Interviewer: How can a nanobody grip a surface where small hydrophobic side chains lie among charged and polar ones? That is the problem posed by a patch of helix and strand on this acylphosphatase from Roseivivax.

The target sequence is: MAEIAAKVTVRGKVQGVGYRAYVQEKAAGAHVRGWVRNAEDGSVEALLAGEALDIEKVVQEMRGGPSGAQVEDVQSAPASTDEARGCKDLVVRQ

The starting nanobody is: QVQLVESGGGLVQAEGSLRLSCLVSGDAFQANSKGWYRQAPGKQREFVARIFLGWLPEYADSVRGRFTISKDNSKKTLYLQMGSLQPEDTAVYYCRLNYRYDYWGQGTQVTVSS

In silico complex, binder last:
Amino acid sequence: MAEIAAKVTVRGKVQGVGYRAYVQEKAAGAHVRGWVRNAEDGSVEALLAGEALDIEKVVQEMRGGPSGAQVEDVQSAPASTDEARGCKDLVVRQ
Amino acid sequence: QVQLVESGGGLVQAEGSLRLSCLVSGDAFQANSKGWYRQAPGKQREFVARIFLGWLPEYADSVRGRFTISKDNSKKTLYLQMGSLQPEDTAVYYCRLNYRYDYWGQGTQVTVSS
């Protein structure tokens, strides 16, 4: 299957709870690359690139989050795989 | 509770069209993946179409170009528009929802006569 990309925004009590490391772990297990960061508005933002089924597995895990997180909303939209250029795995960005 | 209610099946002549609907209860309609599967007599259930991530459609090769999956978020309804139907499309059609668990509807019969 062709590689696609999705931009995912997660809202709730999601910063300061190990969320970005959680996403890295799940993405590695699913062979999804890209990046994840804390946004200034309190959300966590991720760019996920990989096969659609693998991305879906990661997003499903993100709906639950790590212990300590309270995920209230997860939204995704299409993105270009070019936005993951240079990412060989899931990297944390500032 | 999650409930999936299919409708729109029936008997149609070859080259005809049908539109299937799947009404989904509550918050479950926000599930990541929604789709349609079918099972003909004596065969395994097979993939027909799905929407990944709420916006990315995928089709089995056997229906690509003839079937269109869509949804209406306000009605919490998943659709399958089936065109250019052939006798080989005869099957029970099931909607599927992946929301914490796999959920399946009870199915709706589509029969295509020549």

Designer: It has to cover the nonpolar parts while giving the polar groups partners. The structures and binding effects discussed here all come from computation, not experiment. Numbering is sequential along each chain, with no antibody scheme. Substitutions are always in the binder, and each design is compared with the best so far, the parent sequence.

Interviewer: The first design changes Leu53 to Ile and Trp55 to Tyr. What do those CDR2 residues touch?

Designer: Leu53 rests against target Ile55, Glu56 and Val59, and its backbone hydrogen-bonds to target Glu56 and Ser76. Trp55 covers target Ala6, Ala77 and Pro78 and also bonds to Ser76. The design comes out far behind in the prediction, with no reliable binding mode. Both new residues remain largely hydrophobic, so shape probably matters.

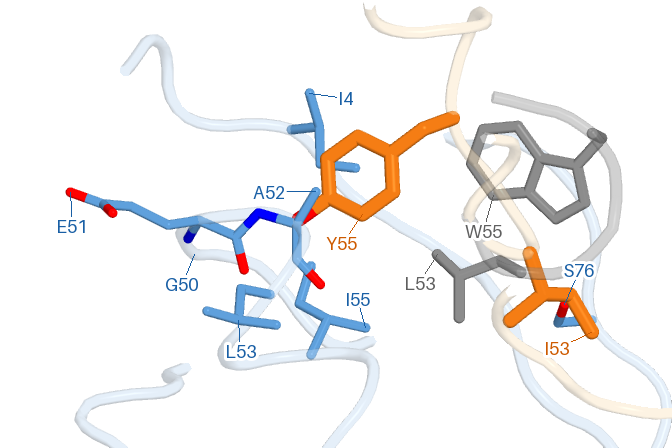
Leu53 to Ile and Trp55 to Tyr, overlaid on the parent pose near target Ile4, Ile55 and Ser76, with old side chains gray, new ones orange and target residues blue. Throughout, dashed lines are the polar contacts of just the one model drawn; the description keeps to bonds found in a majority of the models.

Interviewer: What about Leu56 to Arg with Asn98 to Asp?

Designer: Leu56 grazes target Ile4 and Ala52, and Asn98, in CDR3, grazes target Gln60. The predicted effect is strongly negative, and the complex is poorly defined. Arginine may be unwelcome beside those nonpolar residues, though the aspartate could also contribute.

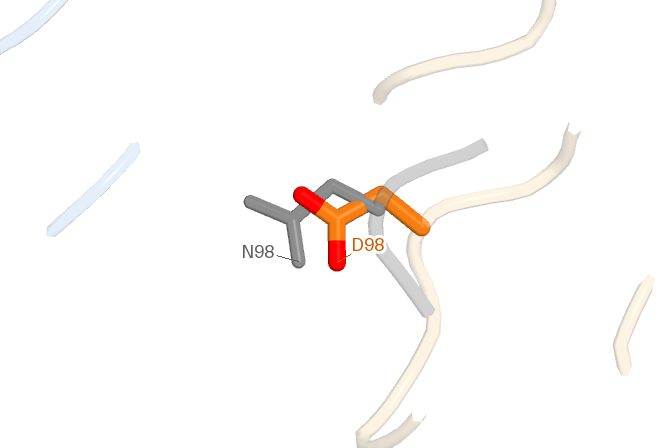
Asn98 to Asp, with no target residue close enough to draw.

Interviewer: And Asn32 to Gln, Leu53 to Gln and Trp55 to Val?

Designer: Asn32, in CDR1, touches target Glu56 and hydrogen-bonds to target Gln60 and Arg63, while the other two meet the helix and strands as before. This ranks far worse, without a trustworthy pose. Making position 53 polar and shrinking position 55 plausibly removes much hydrophobic contact.

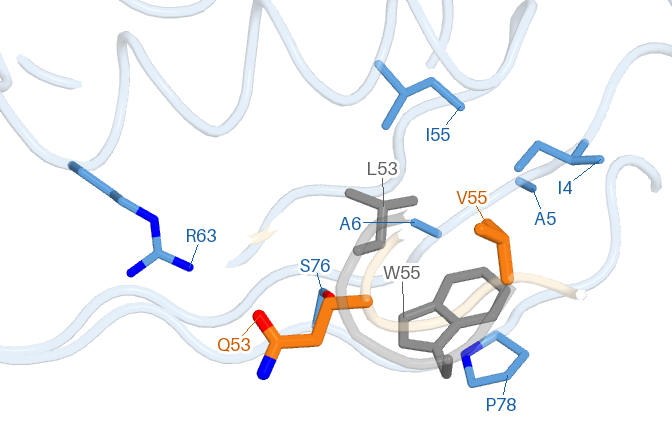
Leu53 to Gln and Trp55 to Val, overlaid on the parent pose near target Ala6, Ile55 and Pro78.

Interviewer: Suppose Leu53 goes to Arg and Glu58 to Gln?

Designer: Leu53 lies against the target helix, whereas Glu58 only brushes target Met1. The pair is predicted to be highly deleterious, and the binder's placement is uncertain. Although target Glu56 is nearby, a charge probably suits its neighbours Ile55 and Val59 poorly.

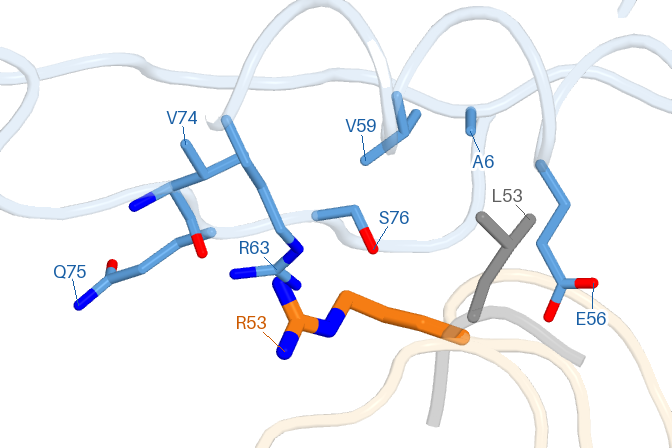
Leu53 to Arg, overlaid on the parent pose near target Glu56, Val59 and Arg63.

Interviewer: How does Leu53 to Tyr with Leu56 to Pro fare?

Designer: The first leucine fits against target Ile55, Glu56 and Val59, and the second skims target Ile4 and Ala52. The design ranks much worse and finds no dependable pose. Tyrosine may crowd the site, or proline may distort the loop.

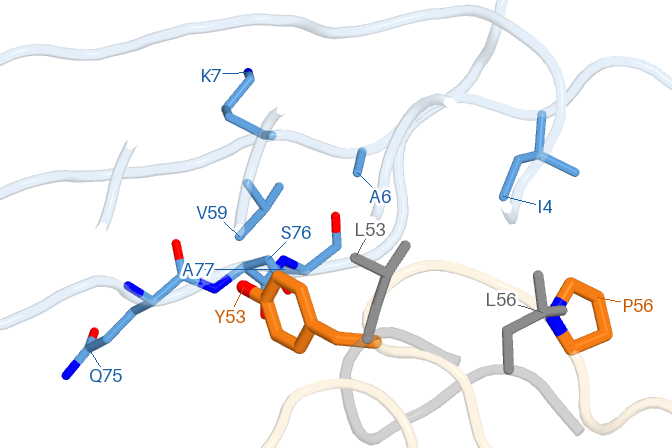
Leu53 to Tyr and Leu56 to Pro, overlaid on the parent pose near target Ile4, Val59 and Ser76.

Interviewer: What happens with Phe52 to Ile and Leu56 to Tyr?

Designer: Phe52 lies on target Ala52, Leu53 and Glu56, and Leu56 has only its light touch on target Ile4 and Ala52. This comes out ahead in the prediction and becomes the parent sequence. Ile52 keeps the same partners, Tyr56 settles onto Ile4 and Ala52, and Trp55 now reaches Ile4 too, though binder Leu53 loses its backbone bond to Glu56. Fuller coverage of that nonpolar patch likely helps, but the substitutions cannot be credited separately.

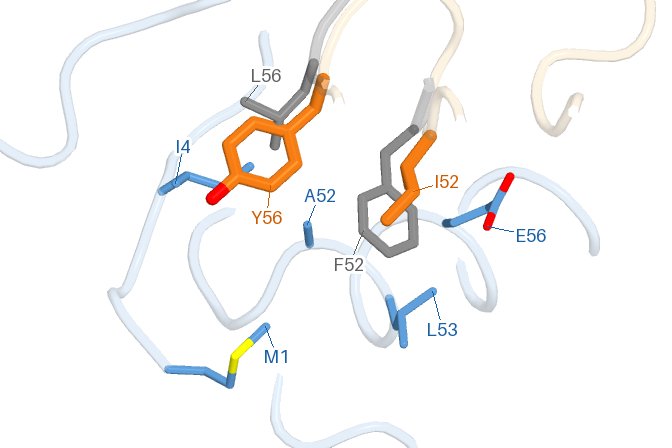
Phe52 to Ile and Leu56 to Tyr beside target Ile4, Ala52, Leu53 and Glu56.

Interviewer: Then Ile52 to Glu, with Asn98 to Ile?

Designer: Ile52 contacts target Ala52, Leu53 and Glu56, while Asn98 now has no steady partner. The predicted effect is large and negative. Glu52 puts its charge close to target Glu56, and Ile98 gains nothing. The hydrogen bonds from Asn32 to target Arg63 and from Ser33 to Glu56 disappear, as does binder Leu53's contact with target Val59. Charge repulsion is the likely cause.

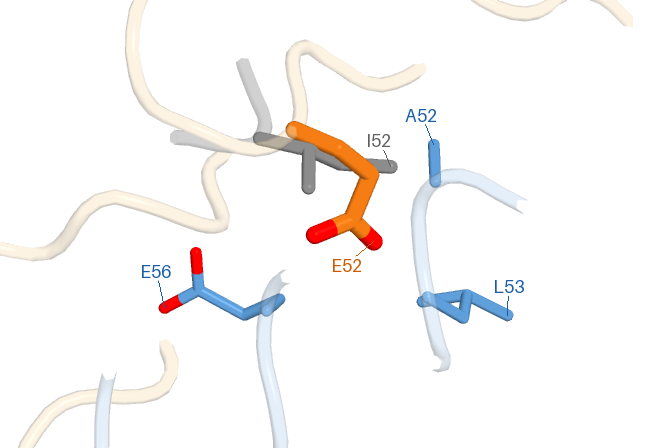
Ile52 to Glu beside target Ala52, Leu53 and Glu56.

Interviewer: What of Trp55 to Leu and Tyr56 to Phe?

Designer: Trp55 spans target Ile4, Ala6, Ala77 and Pro78 and bonds to Ser76, and Tyr56 covers target Ile4 and Ala52. The design falls far behind in the prediction. Leu55 touches Ser76, Ala77 and Pro78 but loses Ile4, Ala6 and the hydrogen bond, while Phe56 retains only Ile4. A new backbone bond from Gln30 to target Arg63 apparently cannot offset the reduced coverage.

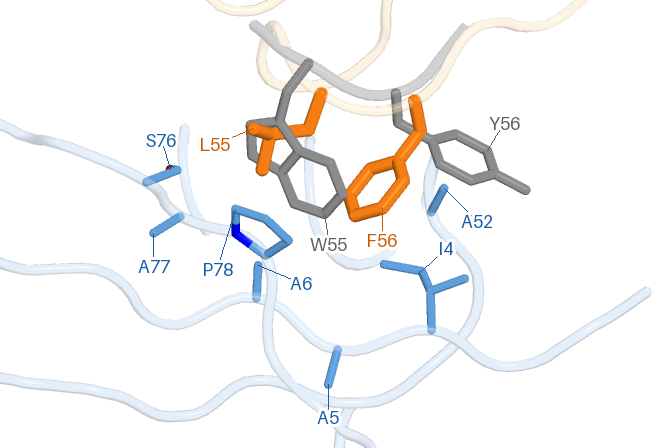
Trp55 to Leu and Tyr56 to Phe near target Ile4, Ala6, Ser76 and Pro78.

Interviewer: Consider Arg50 to Ser, Leu53 to Phe and Tyr56 to Thr.

Designer: Arg50 leans on target Leu53, binder Leu53 on the helix around target Val59, and Tyr56 on target Ile4 and Ala52. Together the substitutions rank far worse, leaving the pose unresolved. Two contacting side chains shrink while another grows, so any could be responsible.

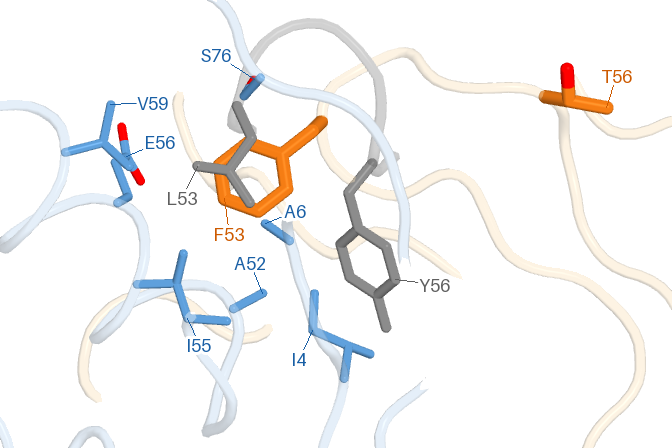
Leu53 to Phe and Tyr56 to Thr near target Ile4, Ala52, Ile55 and Val59.

Interviewer: And Lys34 to Leu, Asn98 to Tyr and Tyr101 to Arg?

Designer: None of the old residues touches the target steadily. The combination is predicted to be beneficial and is carried forward. The new residues make no steady contact either, although binder Leu53 regains its backbone bond to target Glu56. The contacts do not really explain the gain.

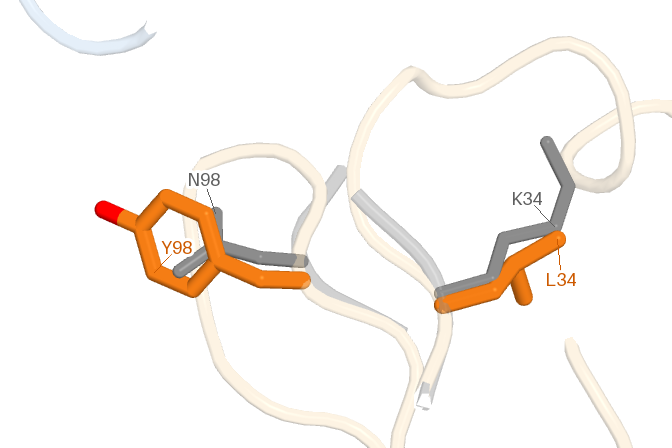
Asn98 to Tyr and Lys34 to Leu, with no target residue close enough to draw.

Interviewer: What follows from Ile52 to Val and Tyr56 to Gly?

Designer: These residues flank target Ala52, with Ile52 also on target Leu53 and Glu56, and Tyr56 on target Ile4. The predicted effect is sharply negative, with no credible pose. Both substitutions remove packing surface, and glycine may also loosen the loop.

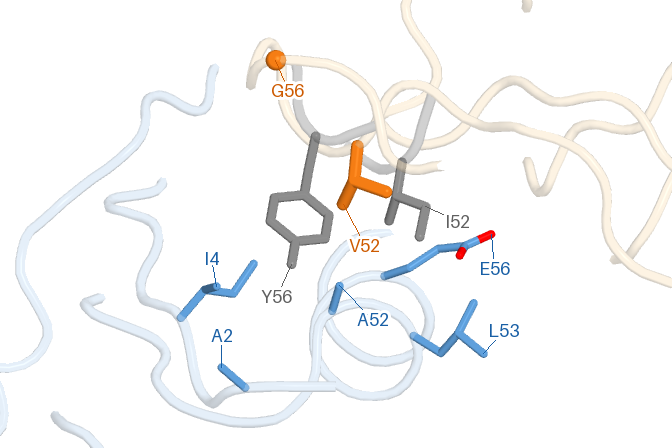
Ile52 to Val and Tyr56 to Gly near target Ile4, Ala52 and Leu53.

Interviewer: How about Ile51 to Met with Leu53 to Ile?

Designer: Ile51 has no steady target contact, while Leu53 meets target Ile55, Glu56 and Val59 and bonds to Glu56 and Ser76. This ranks worse. Met51 finds no partner, and Ile53 loses Val59 and the bond to Glu56. Trp55 gains packing against Ser76, but Arg50 leaves target Leu53. Isoleucine branches nearer the backbone, which may limit its reach.

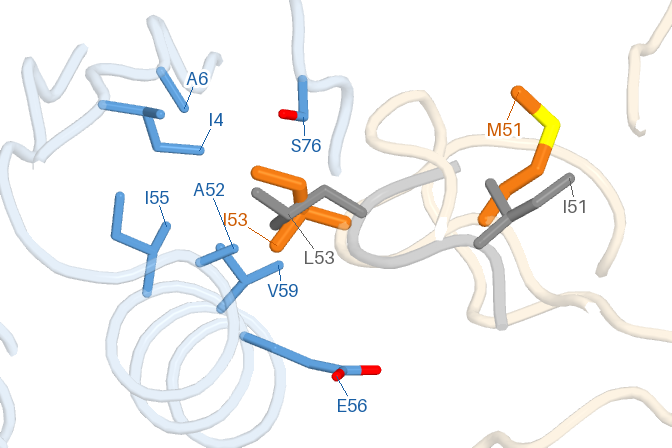
Leu53 to Ile and Ile51 to Met near target Ile55, Glu56 and Val59.

Interviewer: Take Ser33 to Tyr, Arg50 to Val and Tyr56 to Leu.

Designer: Ser33 just reaches target Glu56, Arg50 lies against target Leu53, and Tyr56 covers target Ile4 and Ala52. The set is predicted to be strongly deleterious. Tyr33 picks up target Leu53 and Glu56, and Tyr98 meets target Gln60. However, Val50 loses contact, Leu56 only skims its partners and Trp55 leaves Ile4. The CDR2 losses seem to outweigh the gains.

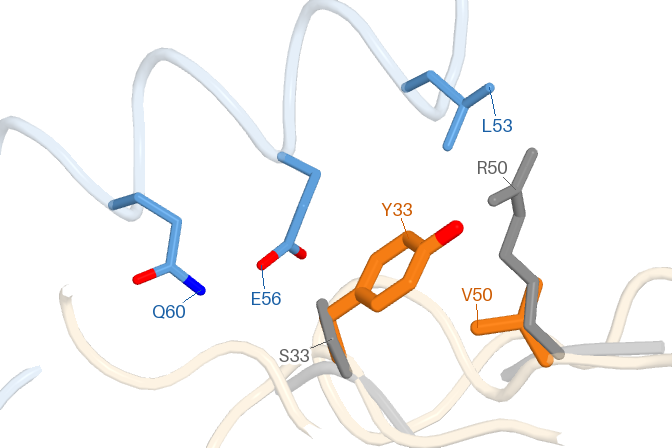
Ser33 to Tyr and Arg50 to Val near target Leu53, Glu56 and Gln60.

Interviewer: What about Tyr56 to Ser with Tyr99 to Phe?

Designer: Tyr56 sits on target Ile4 and Ala52, and Tyr99 brushes target Arg63. In the prediction, this comes out far behind. Ser56 hardly reaches its partners, and Phe99 has no steady contact. Losing the ring at position 56 is the likelier cause, since it made the firmer contact.

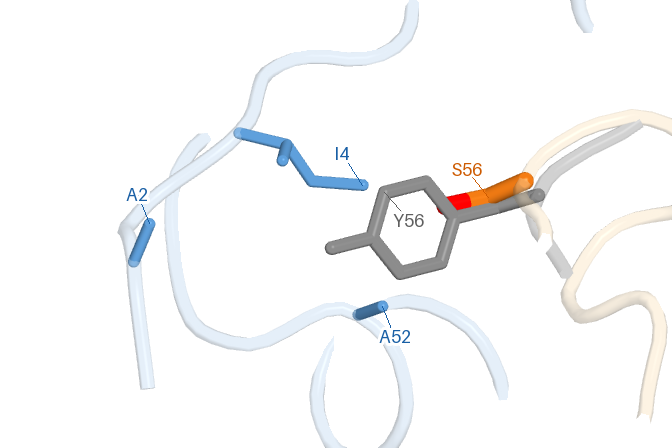
Tyr56 to Ser near target Ala2, Ile4 and Ala52.

Interviewer: And Asn32 to Val, Ser33 to Arg and Trp55 to Phe?

Designer: Asn32 now lightly touches target Glu56, Gln60 and Arg63, Ser33 grazes Glu56, and Trp55 stretches from target Ile4 to Pro78. The predicted effect is negative. Arg33 forms a salt bridge with Glu56 and touches target Leu53, while Val32 stays marginal. Phe55 loses Ile4 and cannot hydrogen-bond to target Ser76, and binder Leu53 loses its backbone bonds. The salt bridge apparently does not compensate.

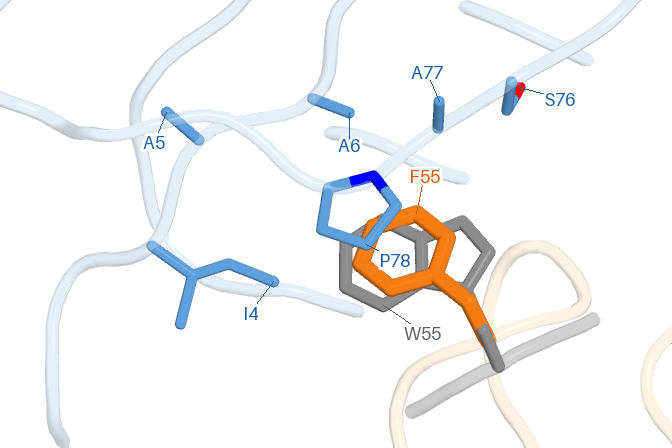
Trp55 to Phe near target Ile4, Ala6, Ser76 and Pro78.

Interviewer: Suppose Ile52 goes to Lys, Trp55 to Gly and Tyr56 to Ser?

Designer: Between them, the old residues cover target Ile4, Ala6, Ala52, Leu53, Glu56, Ala77 and Pro78. The design ranks far worse, and no convincing complex emerges. Removing both rings probably costs more than lysine could gain near Glu56.

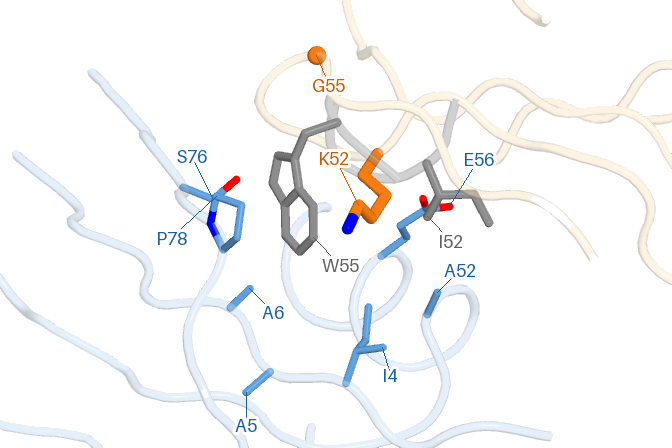
Trp55 to Gly and Ile52 to Lys near target Ile4, Glu56 and Pro78.

Interviewer: What of Leu53 to Tyr, Tyr56 to Leu and Tyr99 to Leu?

Designer: Leu53 nestles against target Ile55, Glu56 and Val59, Tyr56 against target Ile4 and Ala52, and Tyr99 grazes target Arg63. These are predicted to be very deleterious, with the binding mode undetermined. Ring and leucine trade places in CDR2, plausibly overfilling one site and underfilling the other.

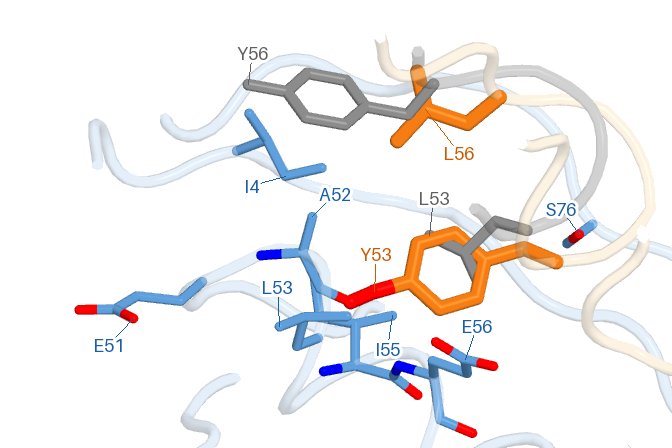
Leu53 to Tyr and Tyr56 to Leu near target Ile4, Ala52 and Ile55.

Interviewer: How do Ala28 to Asn and Ala31 to Ser fare?

Designer: Neither CDR1 alanine has a steady target contact. The design ranks better and becomes the parent sequence. Ser31 makes a backbone hydrogen bond to target Arg63, while Asn28 has no steady partner. Tyr98 now lies against target Glu56 and Gln60, its backbone bonding to Gln60, though binder Leu53 loses its bond to Glu56. The loops may be settling differently against the helix's polar residues.

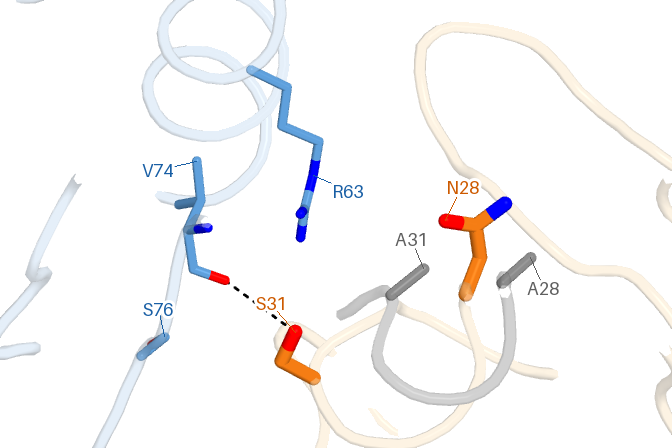
Ala31 to Ser and Ala28 to Asn near target Arg63, Val74 and Ser76, with the old binder overlaid on the new pose.

Interviewer: And Ile52 to Tyr, Trp55 to Tyr and Tyr98 to Leu?

Designer: Ile52 touches target Ala52, Leu53 and Glu56, Trp55 spans the target strands, and Tyr98 meets target Glu56 and Gln60. The prediction puts this far behind. Tyr52 keeps the same partners. Tyr55 bonds to the backbone of target Ala5 and retains Ala77 and Pro78, but loses Ile4, Ala6 and the Ser76 bond. Leu98 loses Glu56, and Arg50 leaves target Leu53. Thinner coverage is the probable cost.

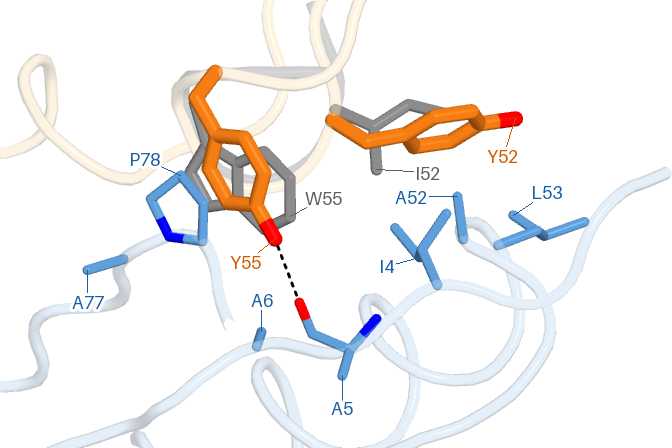
Trp55 to Tyr and Ile52 to Tyr near target Ala5, Ala52, Leu53 and Pro78.

Interviewer: Which design is best overall?

Designer: The one carrying Ala28 to Asn, Ala31 to Ser, Lys34 to Leu, Phe52 to Ile, Leu56 to Tyr, Asn98 to Tyr and Tyr101 to Arg. It ranks far better than the start, and its predicted interface is confident.

Its sequence is: QVQLVESGGGLVQAEGSLRLSCLVSGDNFQSNSLGWYRQAPGKQREFVARIILGWYPEYADSVRGRFTISKDNSKKTLYLQMGSLQPEDTAVYYCRLYYRRDYWGQGTQVTVSS

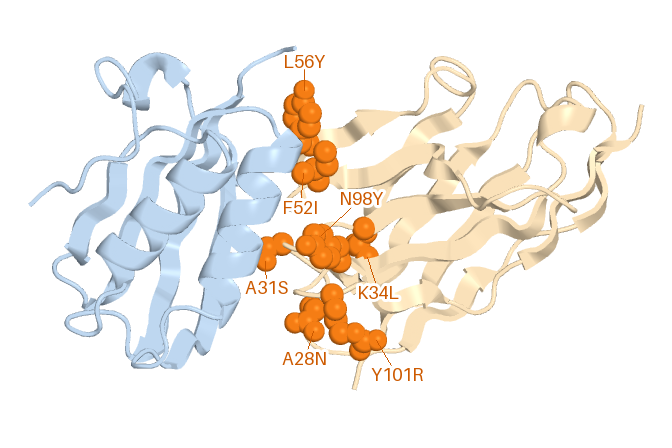
The whole final complex, with the target pale blue, the binder pale orange and side chains that differ from the start as orange spheres.

Interviewer: So what does this target want from a binder?

Designer: The predictions favor a hydrophobic CDR2 of a particular shape. Ile52 lies on target Ala52, Leu53 and Glu56, with Arg50 also against target Leu53. Binder Leu53 reaches target Ile55 and Val59. Trp55 spans the target strands and hydrogen-bonds to target Ser76, and Tyr56 covers target Ile4 and Ala52.

Around that core, they favor partners for the helix's polar residues. Ser33 bonds to target Glu56, the backbone of Ser31 to target Arg63, and the backbones of Tyr98 and Arg100 to target Gln60, while Tyr99 and Arg100 rest against Arg63.

They disfavor an acid at binder position 52, any tested replacement for Leu53, and smaller side chains in place of Trp55 or Tyr56. Because substitutions always come in groups here, these preferences are inferred from patterns across the designs.